A tryptophan on a short strand, with hydrophobic and charged neighbors around it, marks this site on the tellurite resistance protein of Psychromonas. The binder is a nanobody, and both chains are numbered sequentially, with no antibody numbering scheme. All structures here are models, and every effect on binding is computed from them rather than measured.

Target sequence: MQVPQLLQNYAYLFDNGPDAVLDLACGKGQNGLYLQQHKINTIFADINEIHIDNLINQHAIKKEHCWCADFESASSADASTLSKMKLQGIIVFRYLHRPLFQYLKKAIKPGGVIIYETFTEQNKAFGRPHREAFLLKKNELKNIFSDWEIIFYFEGIKQDPDRAIAQIVCRKPNCP

Starting nanobody: EVQLVESGGGLVQAGGSLRLSCVASGIIFSTSAQAWYRQPPGNERDWVATIVAFFTEYADSVKGRFTVSRDNAKNTLYLQMNSLEPEDTATYYCWDENNKIWGQGTLVTVSS

Predicted starting complex, target first:
């Protein structure tokens, strides 16, 4: 199973009601498929049409649960569409586009949860990615979500394989 | 060739209803986001409604009166417009986000 331990540990925070969890930049969709196996209503979003087609054709995911989207487009059209959704949660693994954070935070309903894990600058010592645009700075993920309830946070070095990552699980505050 | 064609516009009295259609050719609607926009005479194009996956959202001015839907088997986007007001008079445009393409528009005129 290629599902991250962080997701396995905290997926219980999502419910099996009608509100969706978004697997953002889902790639082949292994994380979102894990959520579906646990009866969590899941939307798979990725820029790569081949990945989306494979989810539909090979994993029998309904087309209504798939979104072929470019969240980094200069028009910001897909990011703006994302911000209108009322999601119970978002999961993000191995993806970083800093302008998207504001849209992610808006897309999640009050009391909803984000699970986020990706590489930090220290990961340059271990392999790819090398570009600073794809690497979190020290405390960056914690600071972005400092106005949310932080349920779990880790930033440091993991082994097997050796990698430098930050991990956060946090809940959007309820606003009156 | 990718193309969006709107239809269903026309003249209707205030309080009436219309159903707009937008048929797509050369693309698959189901994994893209679509929207309806409208351009009142002499004004800018305003957002009306968006559909993506199974989510819909509406501009405040139309919420409760308009319903966006789509039939993925027919590659068709719909806008059901009820309780029409003269302020709803506009050319209505279909938009597909993945292909970044507009339809030609269909004119809706609501008389008082």
């Amino acid at each position: 199973m290629q599902v991250p331990q962080l997701l396995q540990n905290y997926a219980y925070l999502f419910d099996n009601g009608p509100d969706a969890v978004l697997d953002l930049a889902c790639g082949k969709g292994q994380n979102g498929l894990y959520l579906q196996q646990h009866k969590i209503n899941t939307i798979f979003a990725d820029i790569n049409e081949i990945h989306i087609d494979n989810l539909i054709n090979q994993h029998a995911i309904k087309k209504e649960h798939c979104w072929c989207a470019d969240f980094e487009s200069a028009s910001s059209a897909d990011a703006s569409t994302l911000s209108k959704m009322k999601l119970q949660g978002i999961i993000v693994f191995r993806y970083l586009h800093r302008p998207l954070f504001q849209y992610l935070k808006k897309a999640i309903k009050p009391g909803g949860v984000i699970i986020y894990e990706t590489f930090t600058e220290q990961n340059k010592a271990f392999g790819r990615p090398h570009r600073e645009a794809f690497l979190l700075k020290k405390n960056e993920l914690k600071n972005i979500f400092s106005d949310w309830e932080i349920i779990f946070y880790f930033e440091g070095i993991k082994q097997d394989p050796d990698r430098a990552i930050a991990q956060i699980v946090c809940r959007k505050p309820n606003c009156p | 060739e990718v193309q969006l064609v709107e239809s269903g516009g026309g003249l209707v009295q205030a309080g009436g209803s219309l159903r707009l259609s937008c048929v797509a050719s050369g693309i698959i609607f189901s994994t893209s986001a679509q929207a309806w926009y409208r351009q009142p005479p002499g004004n800018e194009r305003d957002w009306v409604a968006t559909i993506v996956a199974f989510f819909t959202e509406y501009a405040d001015s139309v919420k409760g009166r308009f319903t966006v839907s789509r039939d993925n088997a027919k590659n068709t986007l719909y806008l059901q417009m009820n309780s029409l007001e003269p302020e709803d008079t506009a050319t209505y445009y279909c938009w597909d986000e993945n292909n970044k393409i507009w339809g030609q528009g269909t004119l809706v005129t609501v008389s008082s």

## Variant 1

Binder T31 in CDR1 touches target I52 and shares a backbone hydrogen bond with C68. In CDR2, F55 rests on target A20, I43, M85 and L87, and E57 on target K84. Are T31->K, F55->G and E57->S likely to hurt the interaction?

Yes, they are predicted to hurt it, and the starting design stays. The variant cannot be placed reliably. Stripping a ring from a hydrophobic patch may contribute.

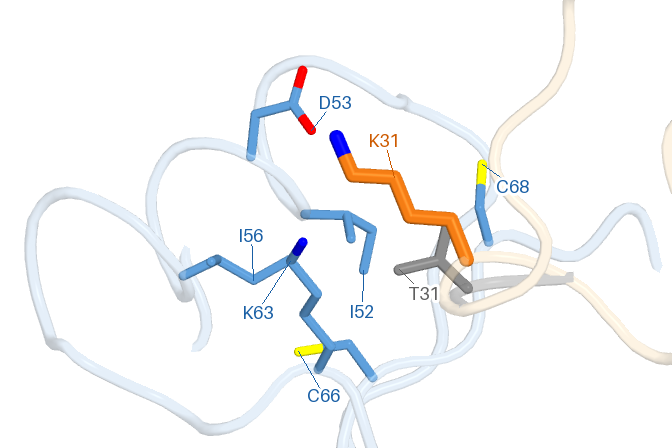
T31->K overlaid on the earlier pose, with the old side chain gray, the new one orange, and target I52, K63 and C68 blue. Throughout, dashed lines are the polar contacts of just the one model drawn; the text goes by what most predictions agree on, which may be fewer bonds.

## Variant 2

Binder T50 grazes target T81 and K84, binder K100 in CDR3 grazes target S73, and binder F55 covers the hydrophobic patch. What do T50->S, F55->R and K100->L do to affinity?

They lower predicted affinity and are dropped. No dependable pose emerges, though arginine's charge plausibly suits that patch poorly.

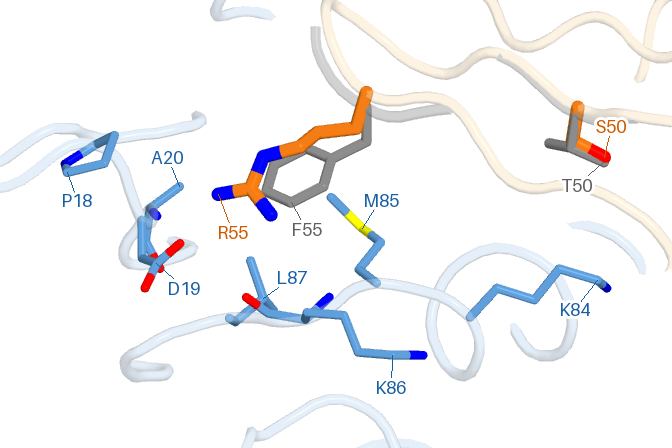
F55->R and T50->S overlaid on the earlier pose, near target A20, K84, M85 and L87.

## Variant 3

Binder S30 lies against target K63, and binder F55 against the patch around target M85. Would S30->D and F55->E help or hurt?

They are expected to hurt. The binder's placement is uncertain, but any attraction between aspartate and lysine may be outweighed by the cost of putting glutamate among nonpolar side chains.

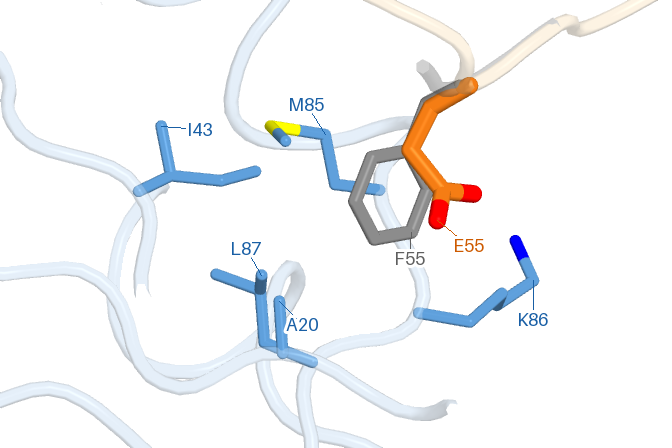
F55->E overlaid on the earlier pose, near target A20, I43, M85 and L87.

## Variant 4

Binder F54 nestles against target A20, N41, I43 and H65, while binder T50 only skims the surface. Are T50->N and F54->L likely to weaken binding?

Yes, predicted binding weakens, so the starting design remains. Leucine keeps the hydrophobic character and asparagine the polar one, and without a reliable pose the cause is unclear.

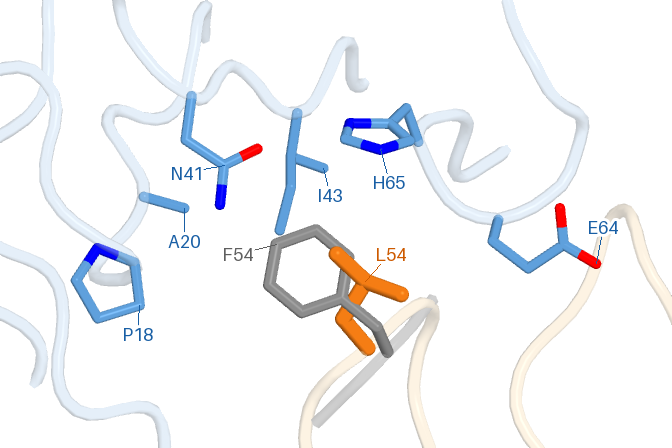
F54->L overlaid on the earlier pose, near target A20, N41, I43 and H65.

## Variant 5

Binder N99 in CDR3 has no lasting contact with the target. What does N99->K do to affinity?

It raises predicted affinity, giving the best design so far. The lysine has no lasting contact either, and binder E97 loses its hydrogen bond to target T81, so the contacts do not explain the gain. Longer-range attraction to the site's acidic residues is one possibility.

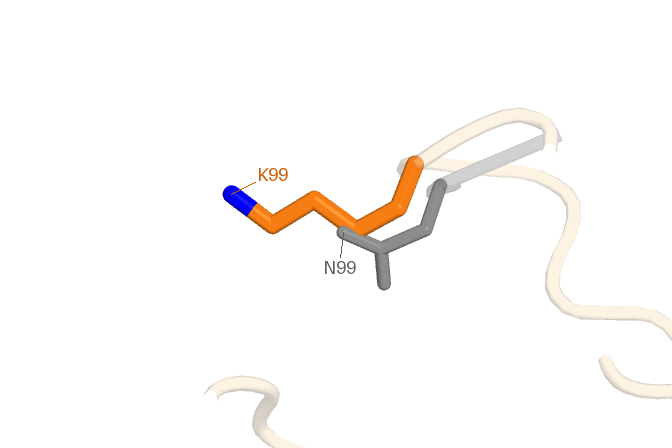
N99->K, with no target residue close enough to be drawn.

## Variant 6

With K99 carried forward, binder F54 touches target A20, N41, I43, E64 and H65 and shares a backbone hydrogen bond with E64. Binder F55 rests on target M85. Would F54->L and F55->H help or hurt?

They are predicted to hurt badly. No pose is convincing, but shrinking one hydrophobic side chain while making its neighbor more polar may undermine CDR2 packing.

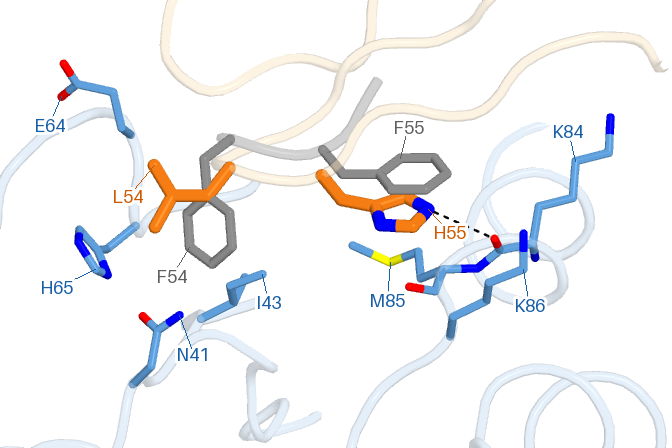
F54->L and F55->H, near target I43, E64, H65 and M85.

## Variant 7

Binder T31 meets target I52 and the C68 backbone, while the CDR2 phenylalanines cover target I43, H65 and M85. Are T31->R, F54->L and F55->E likely to hurt the interaction?

Yes, the predicted loss is large. The variant has no trustworthy placement. Charge beside target M85 is again a suspect, as is a long arginine where the backbones meet.

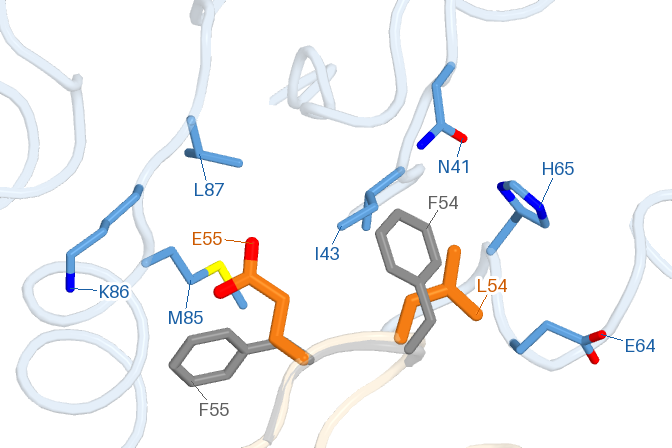
F54->L and F55->E overlaid on the earlier pose, near target I43, H65 and M85.

## Variant 8

Binder T31, beside target I52, and binder N98 both hydrogen-bond to the backbone of target C68. What do T31->V and N98->V do to affinity?

They lower computed affinity sharply, and the pose is unresolved. Valine resembles threonine in shape, but its side chain cannot hydrogen-bond, so polar groups near this strand may be left without partners.

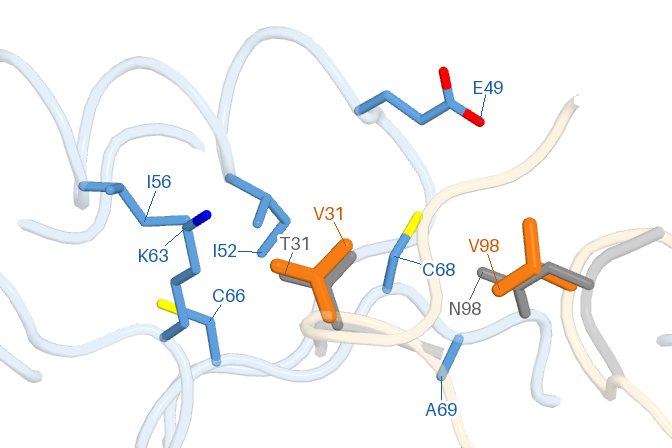
T31->V and N98->V, near target E49, I52, C68 and A69.

## Variant 9

Binder F55 touches target M85, and binder E97 touches target A77, close to the like charge of D78. Would F55->W and E97->Y help or hurt?

They hurt predicted binding and are discarded. The tryptophan reaches target T81, K84 and M85, and the tyrosine target A77 and D78. Binder N72 meets target K63, and binder K99 forms a salt bridge with target E49. However, binder N98 loses its hydrogen bond to target C68, suggesting that the larger rings shift the fit unfavorably.

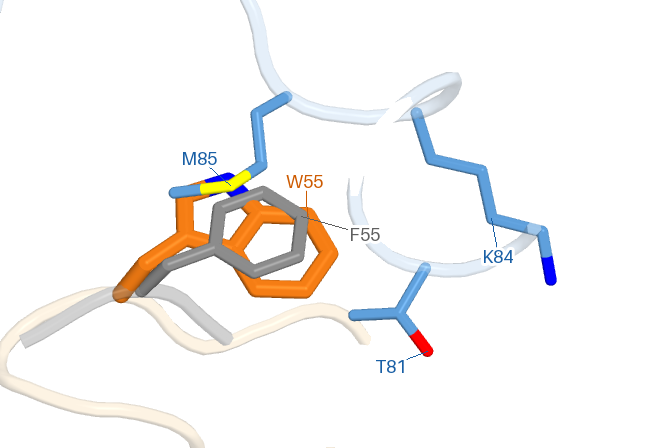
F55->W, near target T81, K84 and M85.

## Variant 10

Binder S30 touches target K63, and binder V52 sits on the site's tryptophan, W67. Are S30->F and V52->A likely to weaken binding?

Yes, modelled binding is far weaker, with no reliable pose. Alanine may leave a gap over the tryptophan, or phenylalanine may crowd CDR1.

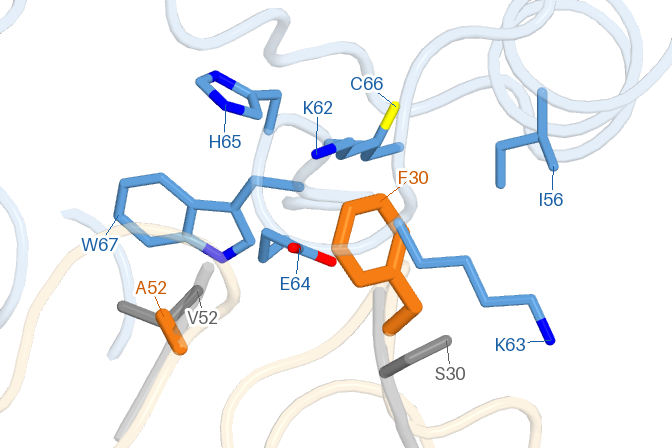
S30->F and V52->A overlaid on the earlier pose, near target K63 and W67.

## Variant 11

Binder A53 touches target I43, part of the surface that binder F54 also covers. What do A53->L and F54->H do to affinity?

They lower expected affinity, leaving N99->K the only replacement kept. The placement is uncertain, but extra bulk and a more polar ring could each disturb packing around target I43.

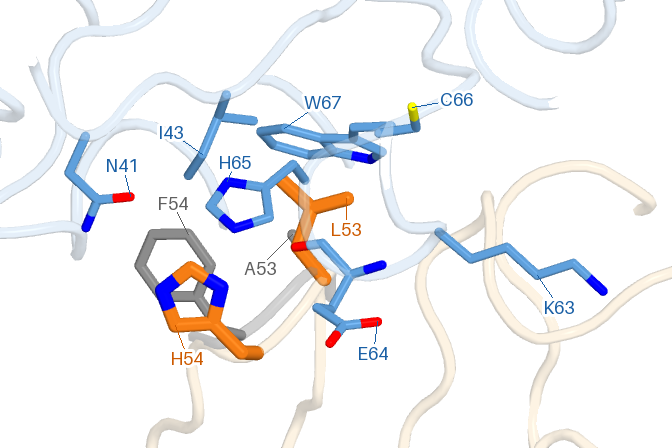
A53->L and F54->H overlaid on the earlier pose, near target I43, E64 and H65.

## Variant 12

Binder S30 touches target K63, binder E97 sits by target A77 and D78, and binder N98 hydrogen-bonds to the target C68 backbone. Would S30->G, E97->N and N98->F help or hurt?

They are predicted to help greatly, and this becomes the best design so far. The new phenylalanine lies across target I47, E49, C68 and A69. The asparagine stays on target A77 and hydrogen-bonds to D78, while the glycine just brushes target K63 and C66. Binder F29 gains a backbone hydrogen bond to target K63, which binder T31 now touches too, and binder K99 pairs with target E49. Added burial and relief of charge repulsion probably contribute, though their shares cannot be separated.

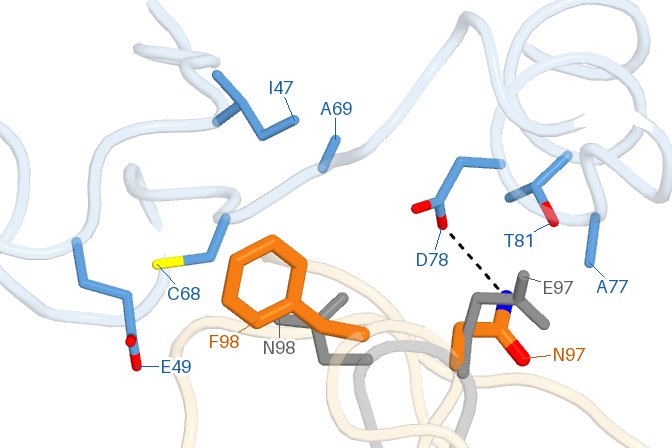
N98->F and E97->N, near target I47, E49, C68, A69, A77 and D78.

## Variant 13

In CDR1, S32 scarcely reaches target C68, and A33 only skims target W67 and D78. Are S32->H and A33->L likely to hurt the interaction?

No, they are predicted to help, and both join the best design so far. The histidine hydrogen-bonds to target E49, and the leucine settles on target A77 and T81. Binder I28 also gains contact with target D53, and binder F55 with target T81. The longer side chains seem to fill unused space with suitable chemistry.

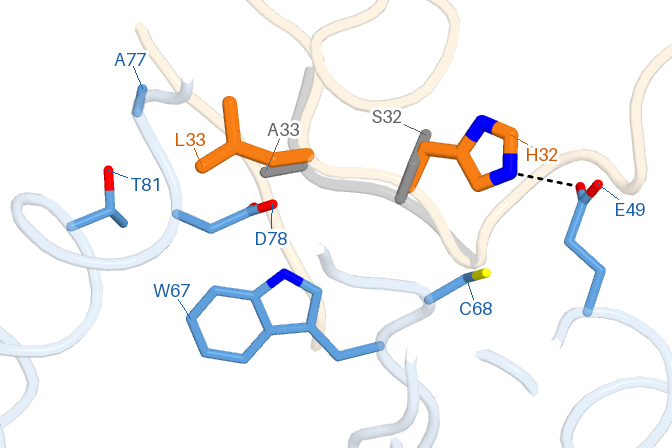
A33->L and S32->H, near target E49, W67, A77 and T81.

## Variant 14

Binder F29 has a backbone hydrogen bond to target K63, binder T50 grazes target T81, and binder E57 now forms a salt bridge with target K84. What do F29->K, T50->D and E57->G do to affinity?

Predicted affinity holds about steady, so they are not kept. The lysine forms a salt bridge with target D53, the aspartate stays peripheral, and the glycine loses target K84. Binder F55 shifts from target T81 to I43, while binder I28 and F54 stop packing against target D53 and E64, respectively. Gains and losses appear to cancel.

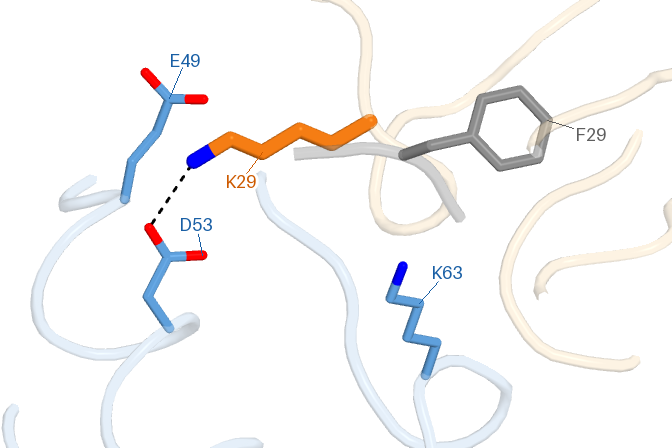
F29->K, near target E49, D53 and K63.

## Variant 15

Binder G30 brushes target K63, binder L33 rests on target A77 and T81, and binder F54 lies against target E64 and H65. Would G30->L, L33->F and F54->S help or hurt?

They hurt modelled binding. The leucine still hardly reaches the target, the phenylalanine adds target D78, and the serine offers only a backbone hydrogen bond to target E64. Binder N72 also bonds to that glutamate, but binder F29 and H32 lose their hydrogen bonds. Lost CDR2 packing and a disturbed CDR1 may share the blame.

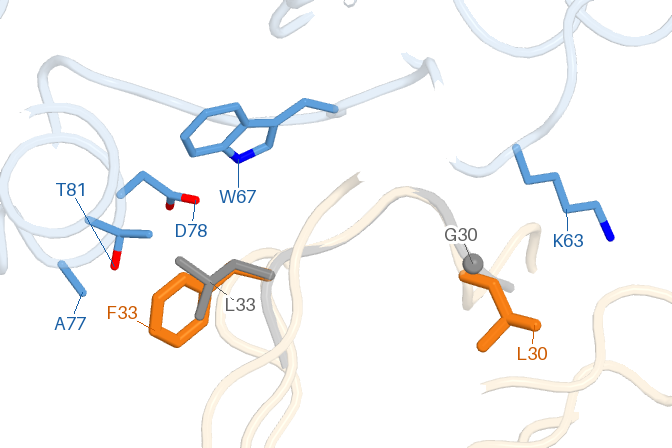
L33->F and G30->L, near target K63, A77, D78 and T81.

## Variant 16

Binder F54 covers target E64 and H65, and binder E57 lies along target K84, pairing with its charge. Are F54->L and E57->D likely to hurt the interaction?

No, it is predicted to stay about the same, and the best design so far is unchanged. The leucine touches target I43, E64 and H65, with a backbone hydrogen bond to E64, and the aspartate keeps the salt bridge. Earlier losses involving F54->L may therefore reflect its companion replacements or the earlier interface.

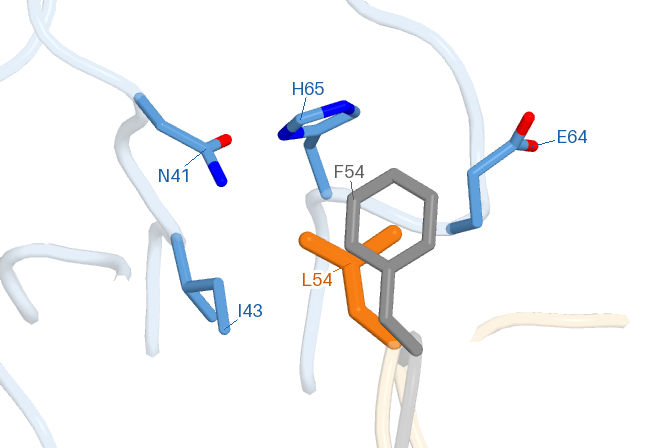
F54->L, near target N41, I43, E64 and H65.

## Variant 17

Binder H32 hydrogen-bonds to target E49. What does H32->R do to affinity?

It lowers predicted affinity, so histidine stays. Arginine forms a salt bridge with target E49, which does not explain the loss. Since binder K99 already pairs with that glutamate, another long, positive side chain may cost more in repulsion and lost flexibility than it returns.

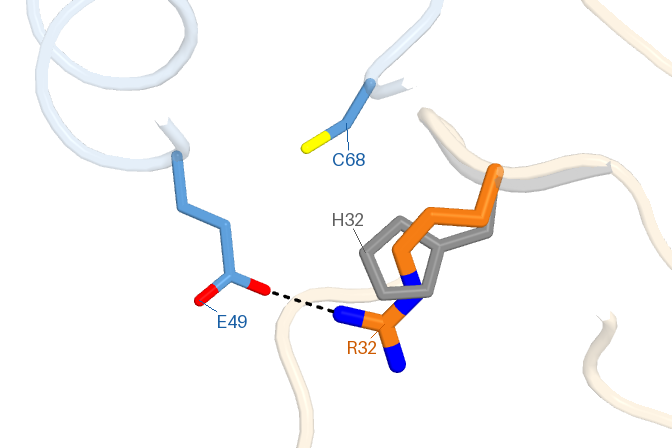
H32->R, near target E49 and C68.

## What the target wants

The best design overall is variant 13, predicted to bind far better than the start. It carries S30->G, S32->H, A33->L, E97->N, N98->F and N99->K.

Final nanobody: EVQLVESGGGLVQAGGSLRLSCVASGIIFGTHLQAWYRQPPGNERDWVATIVAFFTEYADSVKGRFTVSRDNAKNTLYLQMNSLEPEDTATYYCWDNFKKIWGQGTLVTVSS

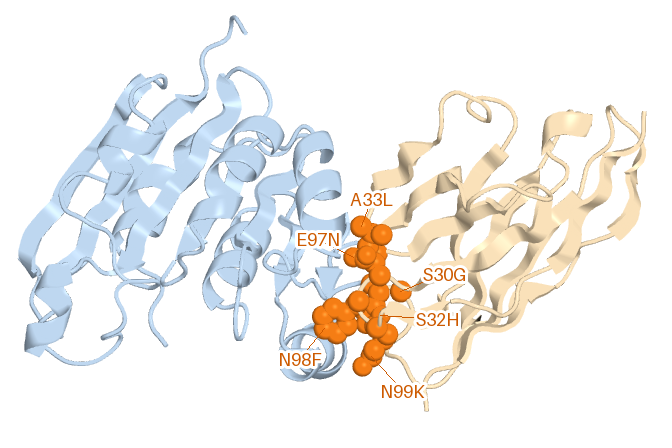
The final complex, with the target pale blue, the binder pale orange, and side chains that differ from the start as orange spheres.

The predictions favor hydrophobic packing from all three binder loops: L33 on target A77 and T81, V52 on target W67, A53 on target I43, F55 on target M85, and F98 on target I47 and A69. Binder position 54 seems to need a sizable nonpolar side chain, though leucine can serve in the final setting.

Around that packing, they favor matched polar groups: binder H32 and K99 at target E49, neutral N97 beside target D78, and T31 where the binder's backbone meets target C68. An acid at binder position 57 pairs with target K84 but appears less essential.

The predictions discourage charge or glycine at binder position 55, bulk at 30, long basic side chains at 31, a smaller residue at 52, and arginine at 32. Only N99->K and H32->R are tested alone, so the other preferences are inferred from replacements made together.